# Fitting a minibinder to a winged helix-turn-helix domain

How does a small protein grip a surface where charged and polar side chains outnumber the greasy ones? Such groups are already comfortable in water, so a binder must offer something in exchange for each water molecule it displaces. That is the problem posed by this site on a winged helix-turn-helix domain-containing protein from Burkholderia.

The target sequence, which may be one domain of the protein: MIQIGTLSVDFEQRDIRRQGASLRIGARALDILEVLHRASGSVVSKDDIMDAVWPGLIVEENRLQVHVATLRKALGTSRDLIKTVPGRGYLLVACASPGHRLDQ

The starting minibinder, 92 residues long: MTREEFIRMARRAKARTGGRDPEAFAIYMDAVIDTAQNASSDSDYRSIIRLLEDLLADAESPRSRREIRILRRAARELLRQFRRRERRRAAQ

Predicted starting complex, target first:
């Protein structure tokens, strides 16, 4: 489990909790969160997110926007950790974590 | 109409409208608001219009339908204004 704002997340087990209670945010929303998390605070373009989450598919941006809204709702008071960078894409604000992650 | 006025209208509508799936309806309204706050491209405005069409299809009452239609008209005006600005910029 790792902590992302108000959420406890296990990407391998696909488990997401807020204050100990399981959340259901959907597989695509969790995939988006993982893409942003792996980018370690760097901006990920909308196209790159869509390519990673919907590989081989052409999808409209409104589908991405709905899932980002779902993530922000789940984050609650921590919603601002997911930032929209106009004209570029999205980022997840990097939190302090065990130092070995920064070495990769 | 300004983008800021649209956002205020959308927040007001979120408090006053609902859908047959209330949780999904609220998320879609949040997507409209979030997208409008950072809108910078033709596709951003087109996405807002598409989200409002989805909201209209799920609206639970005549009042909710009226409120969403007002937002959709406003969003179409924002897109028209954006396209006018882009045409003027390209002509300079």
């Amino acid at each position: 489990m790792i902590q992302i704002g108000t959420l406890s997340v296990d990407f391998e087990q696909r488990d997401i909790r807020r204050q100990g209670a399981s959340l259901r945010i959907g597989a695509r929303a969790l995939d988006i969160l993982e893409v942003l998390h792996r980018a370690s605070g760097s901006v990920v373009s909308k196209d790159d997110i869509m390519d990673a989450v919907w590989p081989g598919l052409i999808v409209e941006e409104n589908r991405l926007q709905v899932h980002v809204a779902t993530l922000r709702k789940a984050l609650g008071t921590s919603r601002d950790l997911i930032k929209t960078v106009p004209g570029r894409g999205y980022l997840l604000v990097a939190c302090a974590s065990p130092g070995h992650r920064l070495d990769q | 109409m300004t983008r800021e006025e649209f956002i205020r209208m959308a927040r007001r509508a979120k408090a006053r409208t609902g859908g047959r799936d209330p949780e999904a309806f609220a998320i879609y309204m949040d997507a409209v608001i979030d997208t409008a706050q950072n809108a910078s491209s033709d596709s951003d405005y087109r996405s807002i219009i598409r989200l409002l069409e989805d909201l209209l299809a799920d609206a639970e009452s005549p009042r909710s339908r009226r409120e969403i239609r007002i937002l959709r008209r406003a969003a179409r005006e924002l897109l028209r204004q954006f396209r006018r600005r882009e045409r003027r910029r390209a002509a300079q």

The binder's second and third helices, with the loop between them, face the target. All structures here are computed, and every verdict on binding is a prediction from a score of the modelled interface, not a measurement. Each mutant is made from and compared with the current lead, the best design so far.

## Y28H

Binder Tyr28, in helix 2, rests against target Val66. What happens when histidine takes its place?

The modelled interaction gets stronger, and this mutant becomes the current lead. His28 still meets Val66, while binder Ala31 gains contact with target Gln65 and binder Asp54 hydrogen-bonds to target Asn62. The smaller ring may let both helices settle more closely.

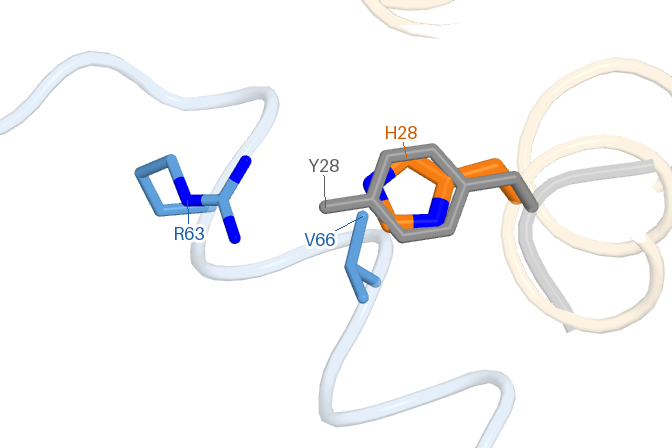
Y28H near target Arg63 and Val66, with the old side chain gray, the new one orange and target residues blue. In every panel, a dashed line is a polar contact in that particular model; the description keeps to bonds found in a majority of the models.

## I27L/S47I/R50K

Binder Ile27 lies against target Ala69 and Lys73. In helix 3, Ser47 grazes target Glu61, Asn62 and Gln65, and Arg50 forms a salt bridge with target Glu60. How do leucine, isoleucine and lysine fare in their places?

This mutant is far inferior by the score. Ile47 packs against all three neighbours and Lys50 keeps the bridge, but Leu27 loses Lys73, and binder Thr35 loses target Gln65. The altered shapes may disturb how the helices sit, though no single replacement can be blamed.

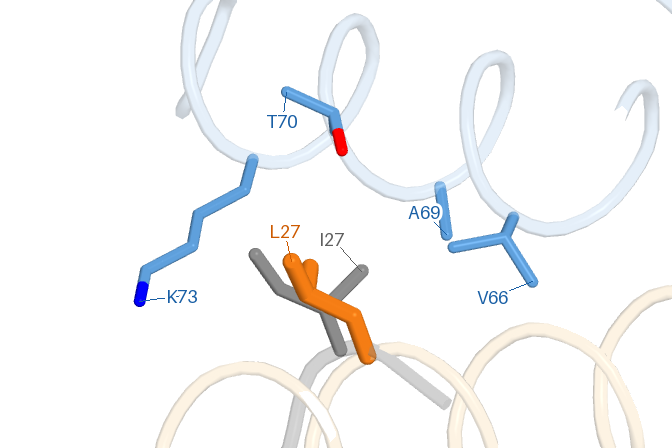
I27L beside target Val66, Ala69, Thr70 and Lys73.

## D34K

Binder Asp34, in helix 2, forms a salt bridge with target Arg72. What does reversing its charge do?

By the model, the mutant is much less likely to bind, and it has no reliable placement on the target. Lysine probably turns an attraction to Arg72 into a repulsion.

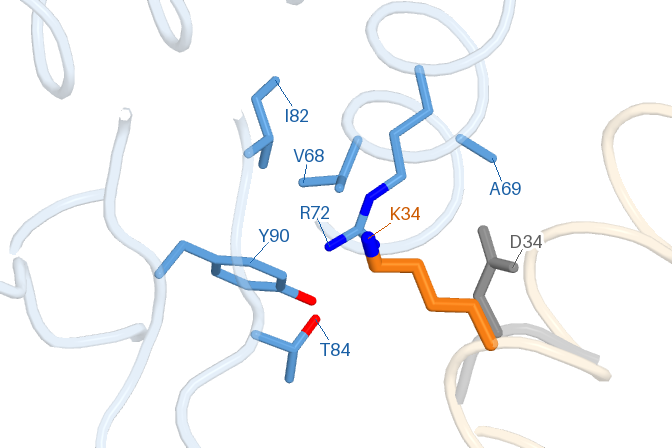
D34K laid onto the earlier pose, near target Arg72, Thr84 and Tyr90.

## N38W

Late in helix 2, binder Asn38 touches target Thr84 and Pro86. Does a much larger tryptophan make a difference?

The score is about level, so Asn38 stays. Trp38 touches the same two residues, which suggests that there is room for a ring but little to gain from it.

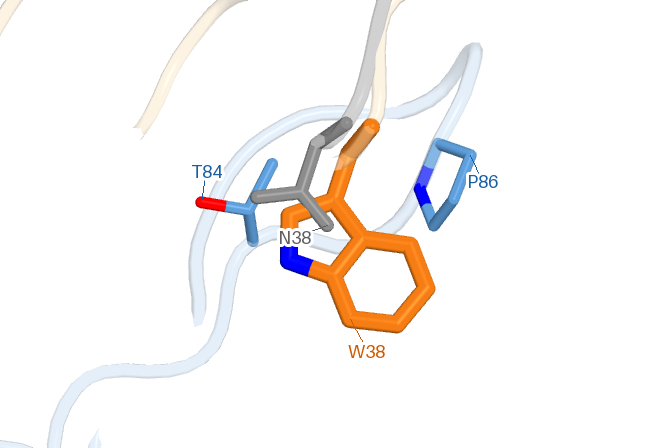
N38W beside target Thr84 and Pro86.

## L51K

Binder Leu51, in helix 3, leans on target Asn62. How does lysine do beside this polar partner?

The modelled interaction gets much weaker, and the binder's position becomes uncertain. A likely reason is that lysine's charge is costly to shield from water. A polar neighbour does not necessarily call for a charged side chain.

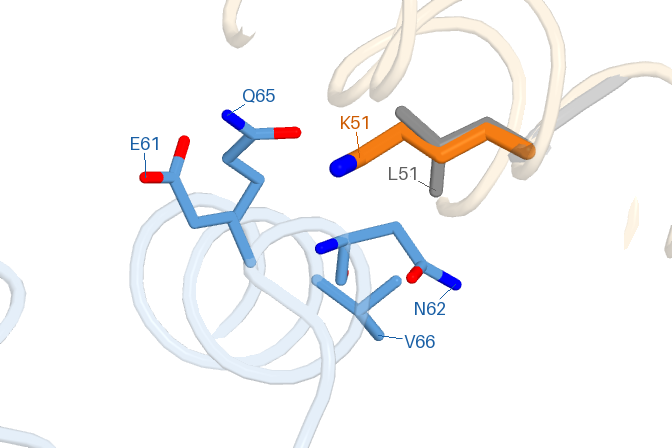
L51K laid onto the earlier pose, near target Glu61, Asn62, Gln65 and Val66.

## T35I/N38D

Binder Thr35 contacts target Gln65, and Asn38 contacts target Thr84 and Pro86. What follows from making the first nonpolar and the second acidic?

The pair is inferior by the score and is dropped. Ile35 keeps Gln65, but Asp38 reaches only Thr84. Binder Ser47 gains a hydrogen bond to Gln65, while binder Ile27, Ala31 and Asp54 lose target Ala69, Gln65 and Asn62, respectively. Such scattered changes suggest a shift in seating, which either replacement could cause.

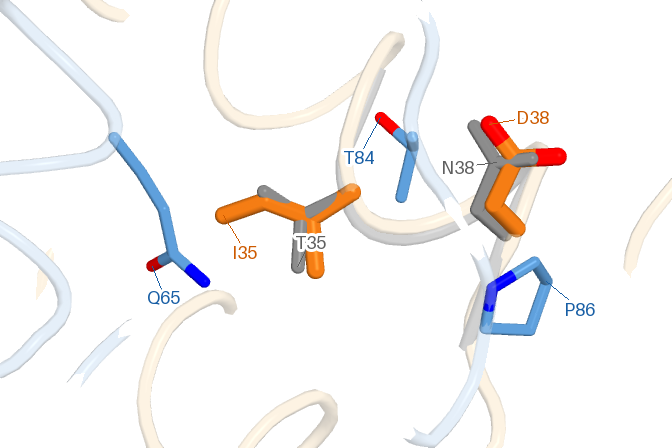
T35I and N38D with target Gln65, Thr84 and Pro86.

## S41R/D54H

Ser41, in the binder's loop, has no lasting target contact, whereas Asp54 in helix 3 hydrogen-bonds to target Asn62. What is the net effect of arginine and histidine here?

This mutant is more likely to bind, by the model, and takes over as the current lead. Arg41 lies against target Gly87 and hydrogen-bonds to its backbone. His54 has no regular partner, and binder Ala31 loses target Gln65. Arginine's long reach plausibly outweighs these losses, although neither replacement is tested alone.

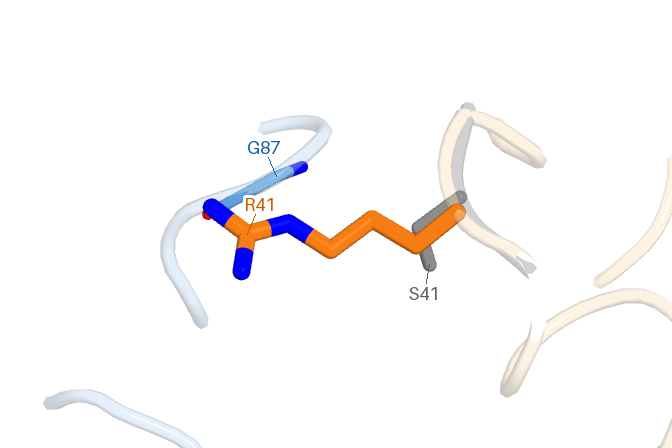
S41R beside target Gly87.

## S47N

In the current lead, Ser47 touches target Asn62 and hydrogen-bonds to target Gln65. How does asparagine, also polar but a little larger, compare?

It is far inferior by the score. Asn47 touches Gln65 but directs its hydrogen bond to target Glu61, and binder Ser43 loses its own bond to that glutamate. Even a little extra bulk seems to upset this polar network.

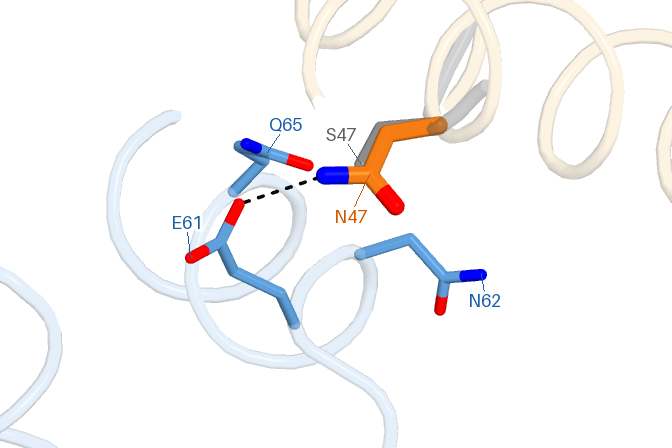
S47N among target Glu61, Asn62 and Gln65.

## R50K

Binder Arg50 pairs with target Glu60. What happens when lysine replaces it with no accompanying change?

The modelled interaction is essentially unchanged, and Arg50 is kept. Lys50 preserves the salt bridge and touches target Asn62, so either positive side chain appears to serve. The earlier loss with I27L/S47I/R50K therefore more likely stems from position 27 or 47.

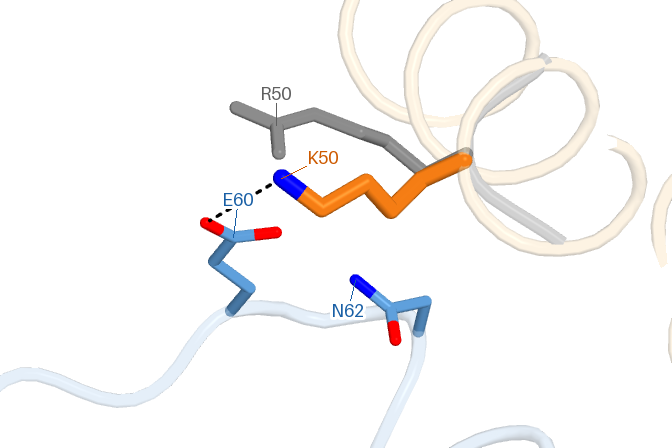
R50K with target Glu60 and Asn62.

## R41Y/S43I/S47M

Binder Arg41, Ser43 and Ser47 hydrogen-bond to the target's Gly87 backbone, Glu61 and Gln65, respectively. What if they become the more hydrophobic tyrosine, isoleucine and methionine?

Binding becomes much less likely by the model, which finds no dependable arrangement for the complex. Target polar groups may be left without partners, or the added bulk may not fit.

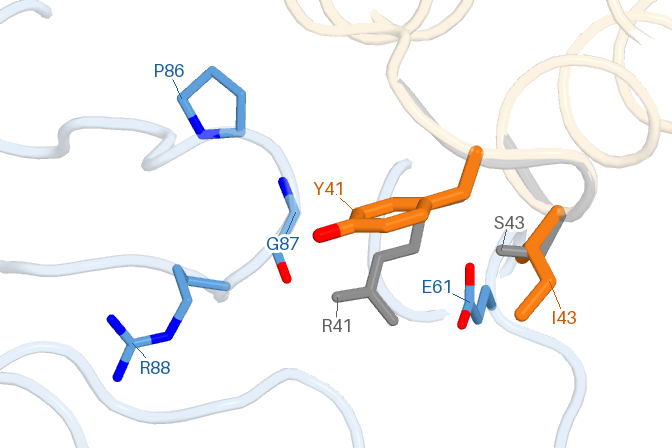
R41Y and S43I laid onto the earlier pose, near target Glu61, Pro86, Gly87 and Arg88.

## D34W/D44Q/S47Y

Binder Asp34 now bridges to target Arg72 and Arg79. Binder Asp44 pairs with target Lys46 but lies near the like-charged Glu61, and Ser47 meets target Asn62 and Gln65. How do two aromatic rings and a neutral amide fare?

The modelled interaction gets weaker. The binder docks differently, with Tyr47 against target Cys95 and neither Trp34 nor Gln44 in stable contact. Removing both acids while enlarging position 47 probably takes away the preference for the original site.

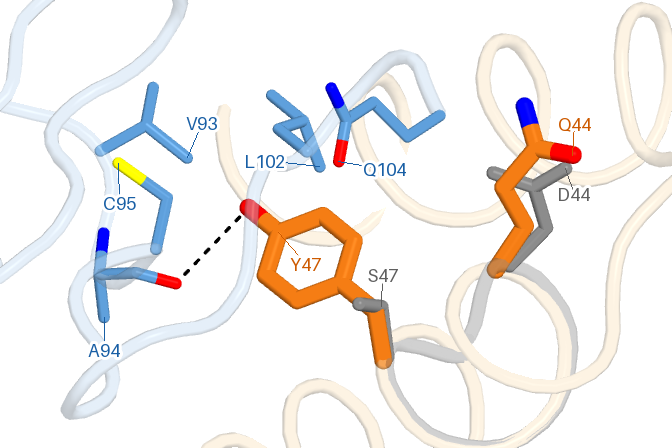
S47Y and D44Q, with the old binder laid onto the new pose, near target Val93, Cys95 and Leu102.

## R63E

Binder Arg63, in helix 4, makes no consistent contact with the target. Does a charge reversal there register?

The score hardly moves, and the current lead stands. Glu63 finds no partner either, presumably because it lies too far from the interface.

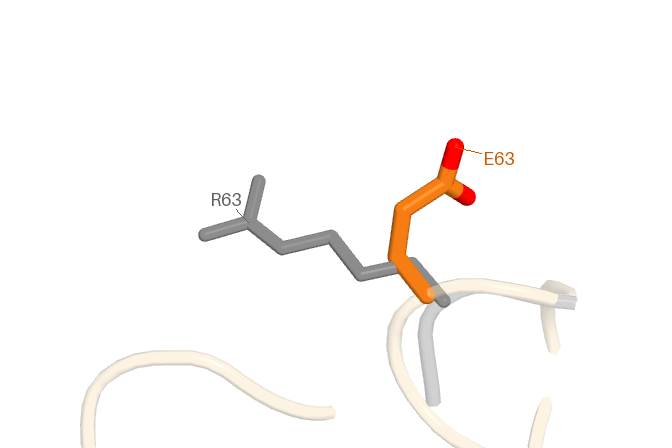
R63E on the binder, with no target residue near enough to draw.

## I27V/D30Q/A31R

Along binder helix 2, Ile27 meets target Ala69 and Lys73, Asp30 brushes Ala69, and Ala31 sits on target Val66. What do valine, glutamine and arginine bring?

By the score the mutant is far inferior, and its docking is too uncertain to show new contacts. Arginine may be too large for alanine's space, but the other two replacements could contribute.

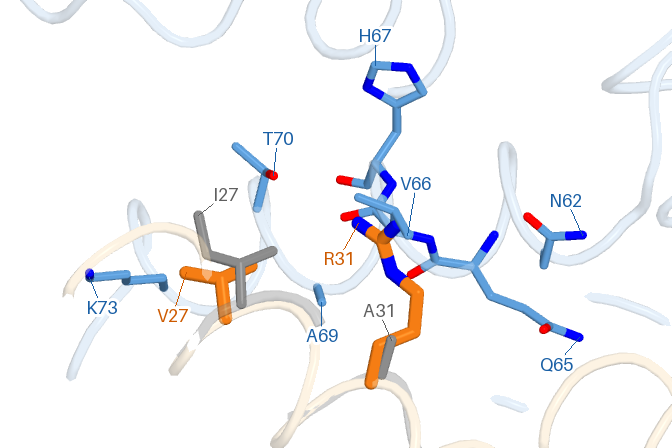
I27V and A31R laid onto the earlier pose, near target Gln65, Val66, Ala69 and Lys73.

## S47R

Binder Ser47 contacts target Asn62 and Gln65, with the acidic Glu61 nearby. How does a positive arginine do here?

The mutant is much less likely to bind, by the model, and settles into no clear position. Crowding probably outweighs any attraction: every replacement tried at 47 is larger than serine, and every mutant carrying one scores worse.

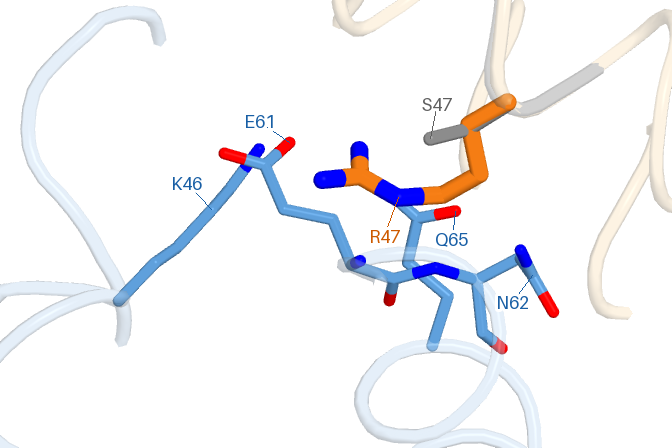
S47R laid onto the earlier pose, among target Lys46, Glu61, Asn62 and Gln65.

## I27W

Binder Ile27 covers target Ala69 and Lys73. What comes of tryptophan's broader nonpolar surface?

The modelled interaction gets far weaker, with no trustworthy docking. The rigid ring may not fit against the target helix. Since leucine and valine also appear only in inferior mutants, albeit with other replacements, shape seems to matter beyond hydrophobicity.

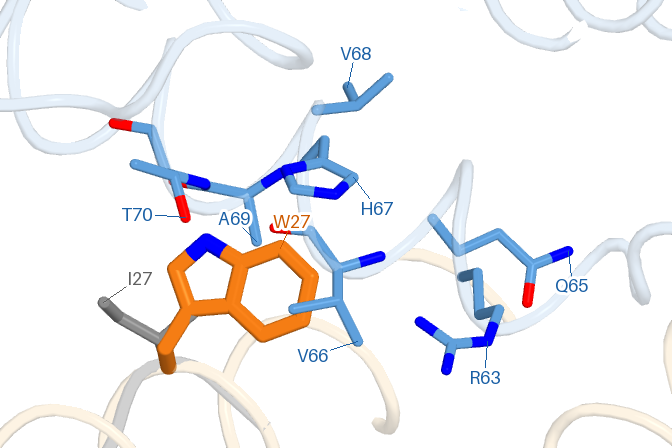
I27W laid onto the earlier pose, near target Val66, Ala69 and Thr70.

## S40Y/R50G

Ser40, in the binder's loop, hydrogen-bonds to the backbone of target Gly87, while Arg50 bridges to target Glu60. What results from enlarging one to tyrosine and reducing the other to glycine?

The result is far inferior by the score. Tyr40 lies on target Pro86 and Gly87, and Gly50 only skims target Asn62. Binder Arg41 leaves Gly87 for salt bridges with target Asp47 and Glu61. These apparently fail to repay the lost contacts, and glycine may also loosen helix 3.

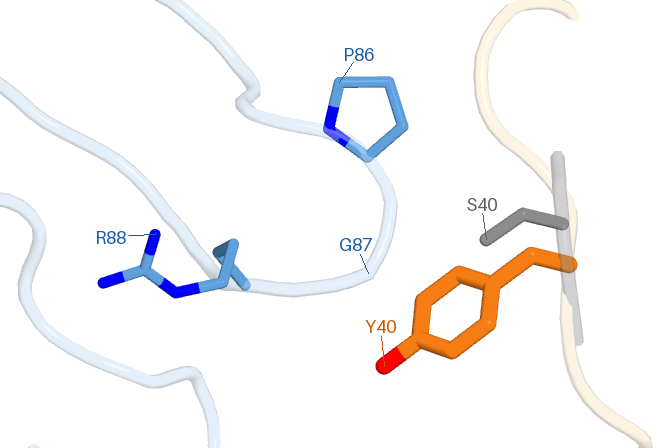
S40Y beside target Pro86, Gly87 and Arg88.

## I7V/A26E/S40A

Binder Ile7, in helix 1, and Ala26, in helix 2, have no lasting target contacts, while Ser40 bonds to the target's Gly87 backbone. What happens with valine, glutamate and alanine?

The mutant is superior by the score and becomes the current lead. Glu26 forms a salt bridge with target Lys73, Ala40 rests on target Pro86, and Val7 stays out of contact. Binder Glu23 now touches Lys73, Asp34 hydrogen-bonds to target Thr84, and Ala31 moves from target Val66 to Gln65. The new charge pair and the methyl group against proline are both plausible contributors, but their effects cannot be separated.

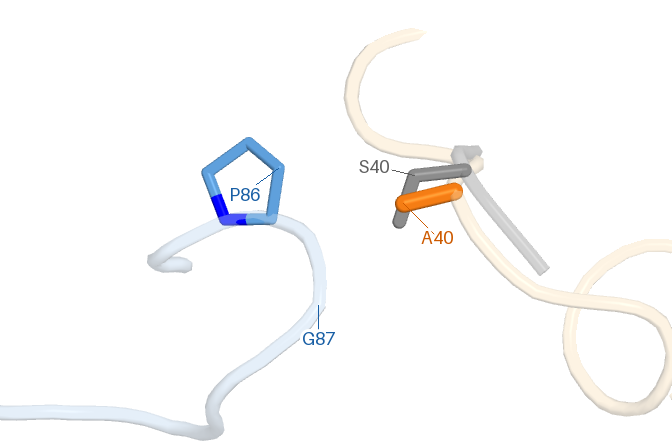
S40A beside target Pro86 and Gly87.

## E23D

Binder Glu23, in helix 2, lies against target Lys73. Does shortening it by one carbon matter?

By the model, binding is about as likely as before, and Glu23 is retained. Asp23 scarcely reaches Lys73, suggesting that this packing contributes little.

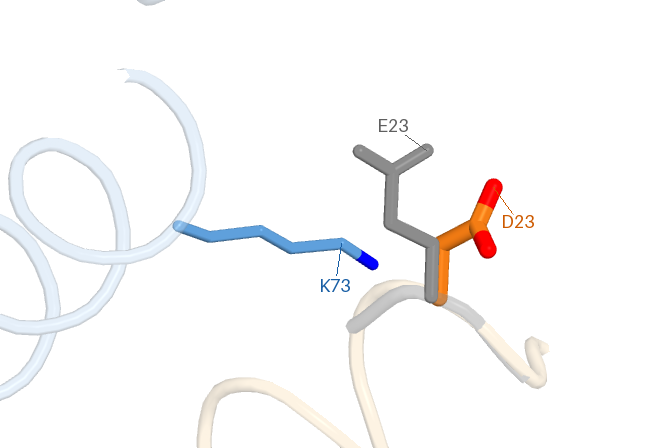
E23D beside target Lys73.

## What this target wants from a binder

The best design carries I7V/A26E/Y28H/S40A/S41R/D54H. It is far superior to the start by the score, and its interface is predicted with confidence.

Its sequence: MTREEFVRMARRAKARTGGRDPEAFEIHMDAVIDTAQNAARDSDYRSIIRLLEHLLADAESPRSRREIRILRRAARELLRQFRRRERRRAAQ

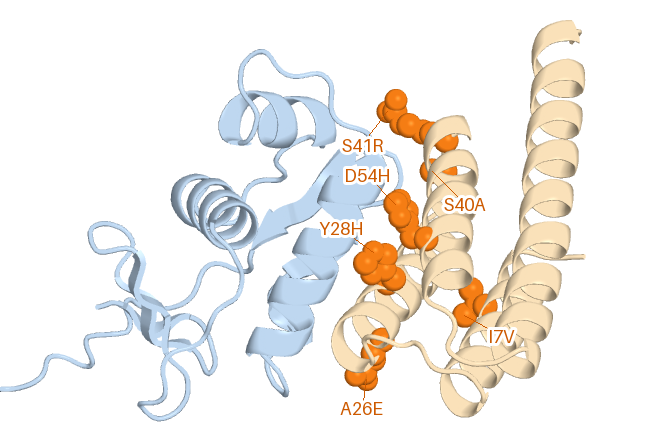
The final complex, with the target pale blue, the binder pale orange and side chains that differ from the start as orange spheres.

The predictions favor closely fitted side chains along the target helix that carries Asn62, Gln65, Val66 and Ala69. On the binder, that means isoleucine at 27, histidine over tyrosine at 28, leucine at 51 and a small serine at 47. Ala31 and Thr35 also belong to this surface, though neither is varied alone.

Around it, the predictions favor complementary charges: binder Glu26, Asp34 and Asp44 opposite target Lys73, Arg72 and Lys46, and arginine or lysine at 50 opposite target Glu60. Binder Ser43 supplies a hydrogen bond to target Glu61, while Ala40 and Arg41 meet the target loop at Pro86 and Gly87. Binder position 38 accepts asparagine or tryptophan, and 23 accepts either acid.

The clearest things to avoid, by the model, are lysine at binder positions 34 and 51, tryptophan at 27, and side chains larger than serine at 47.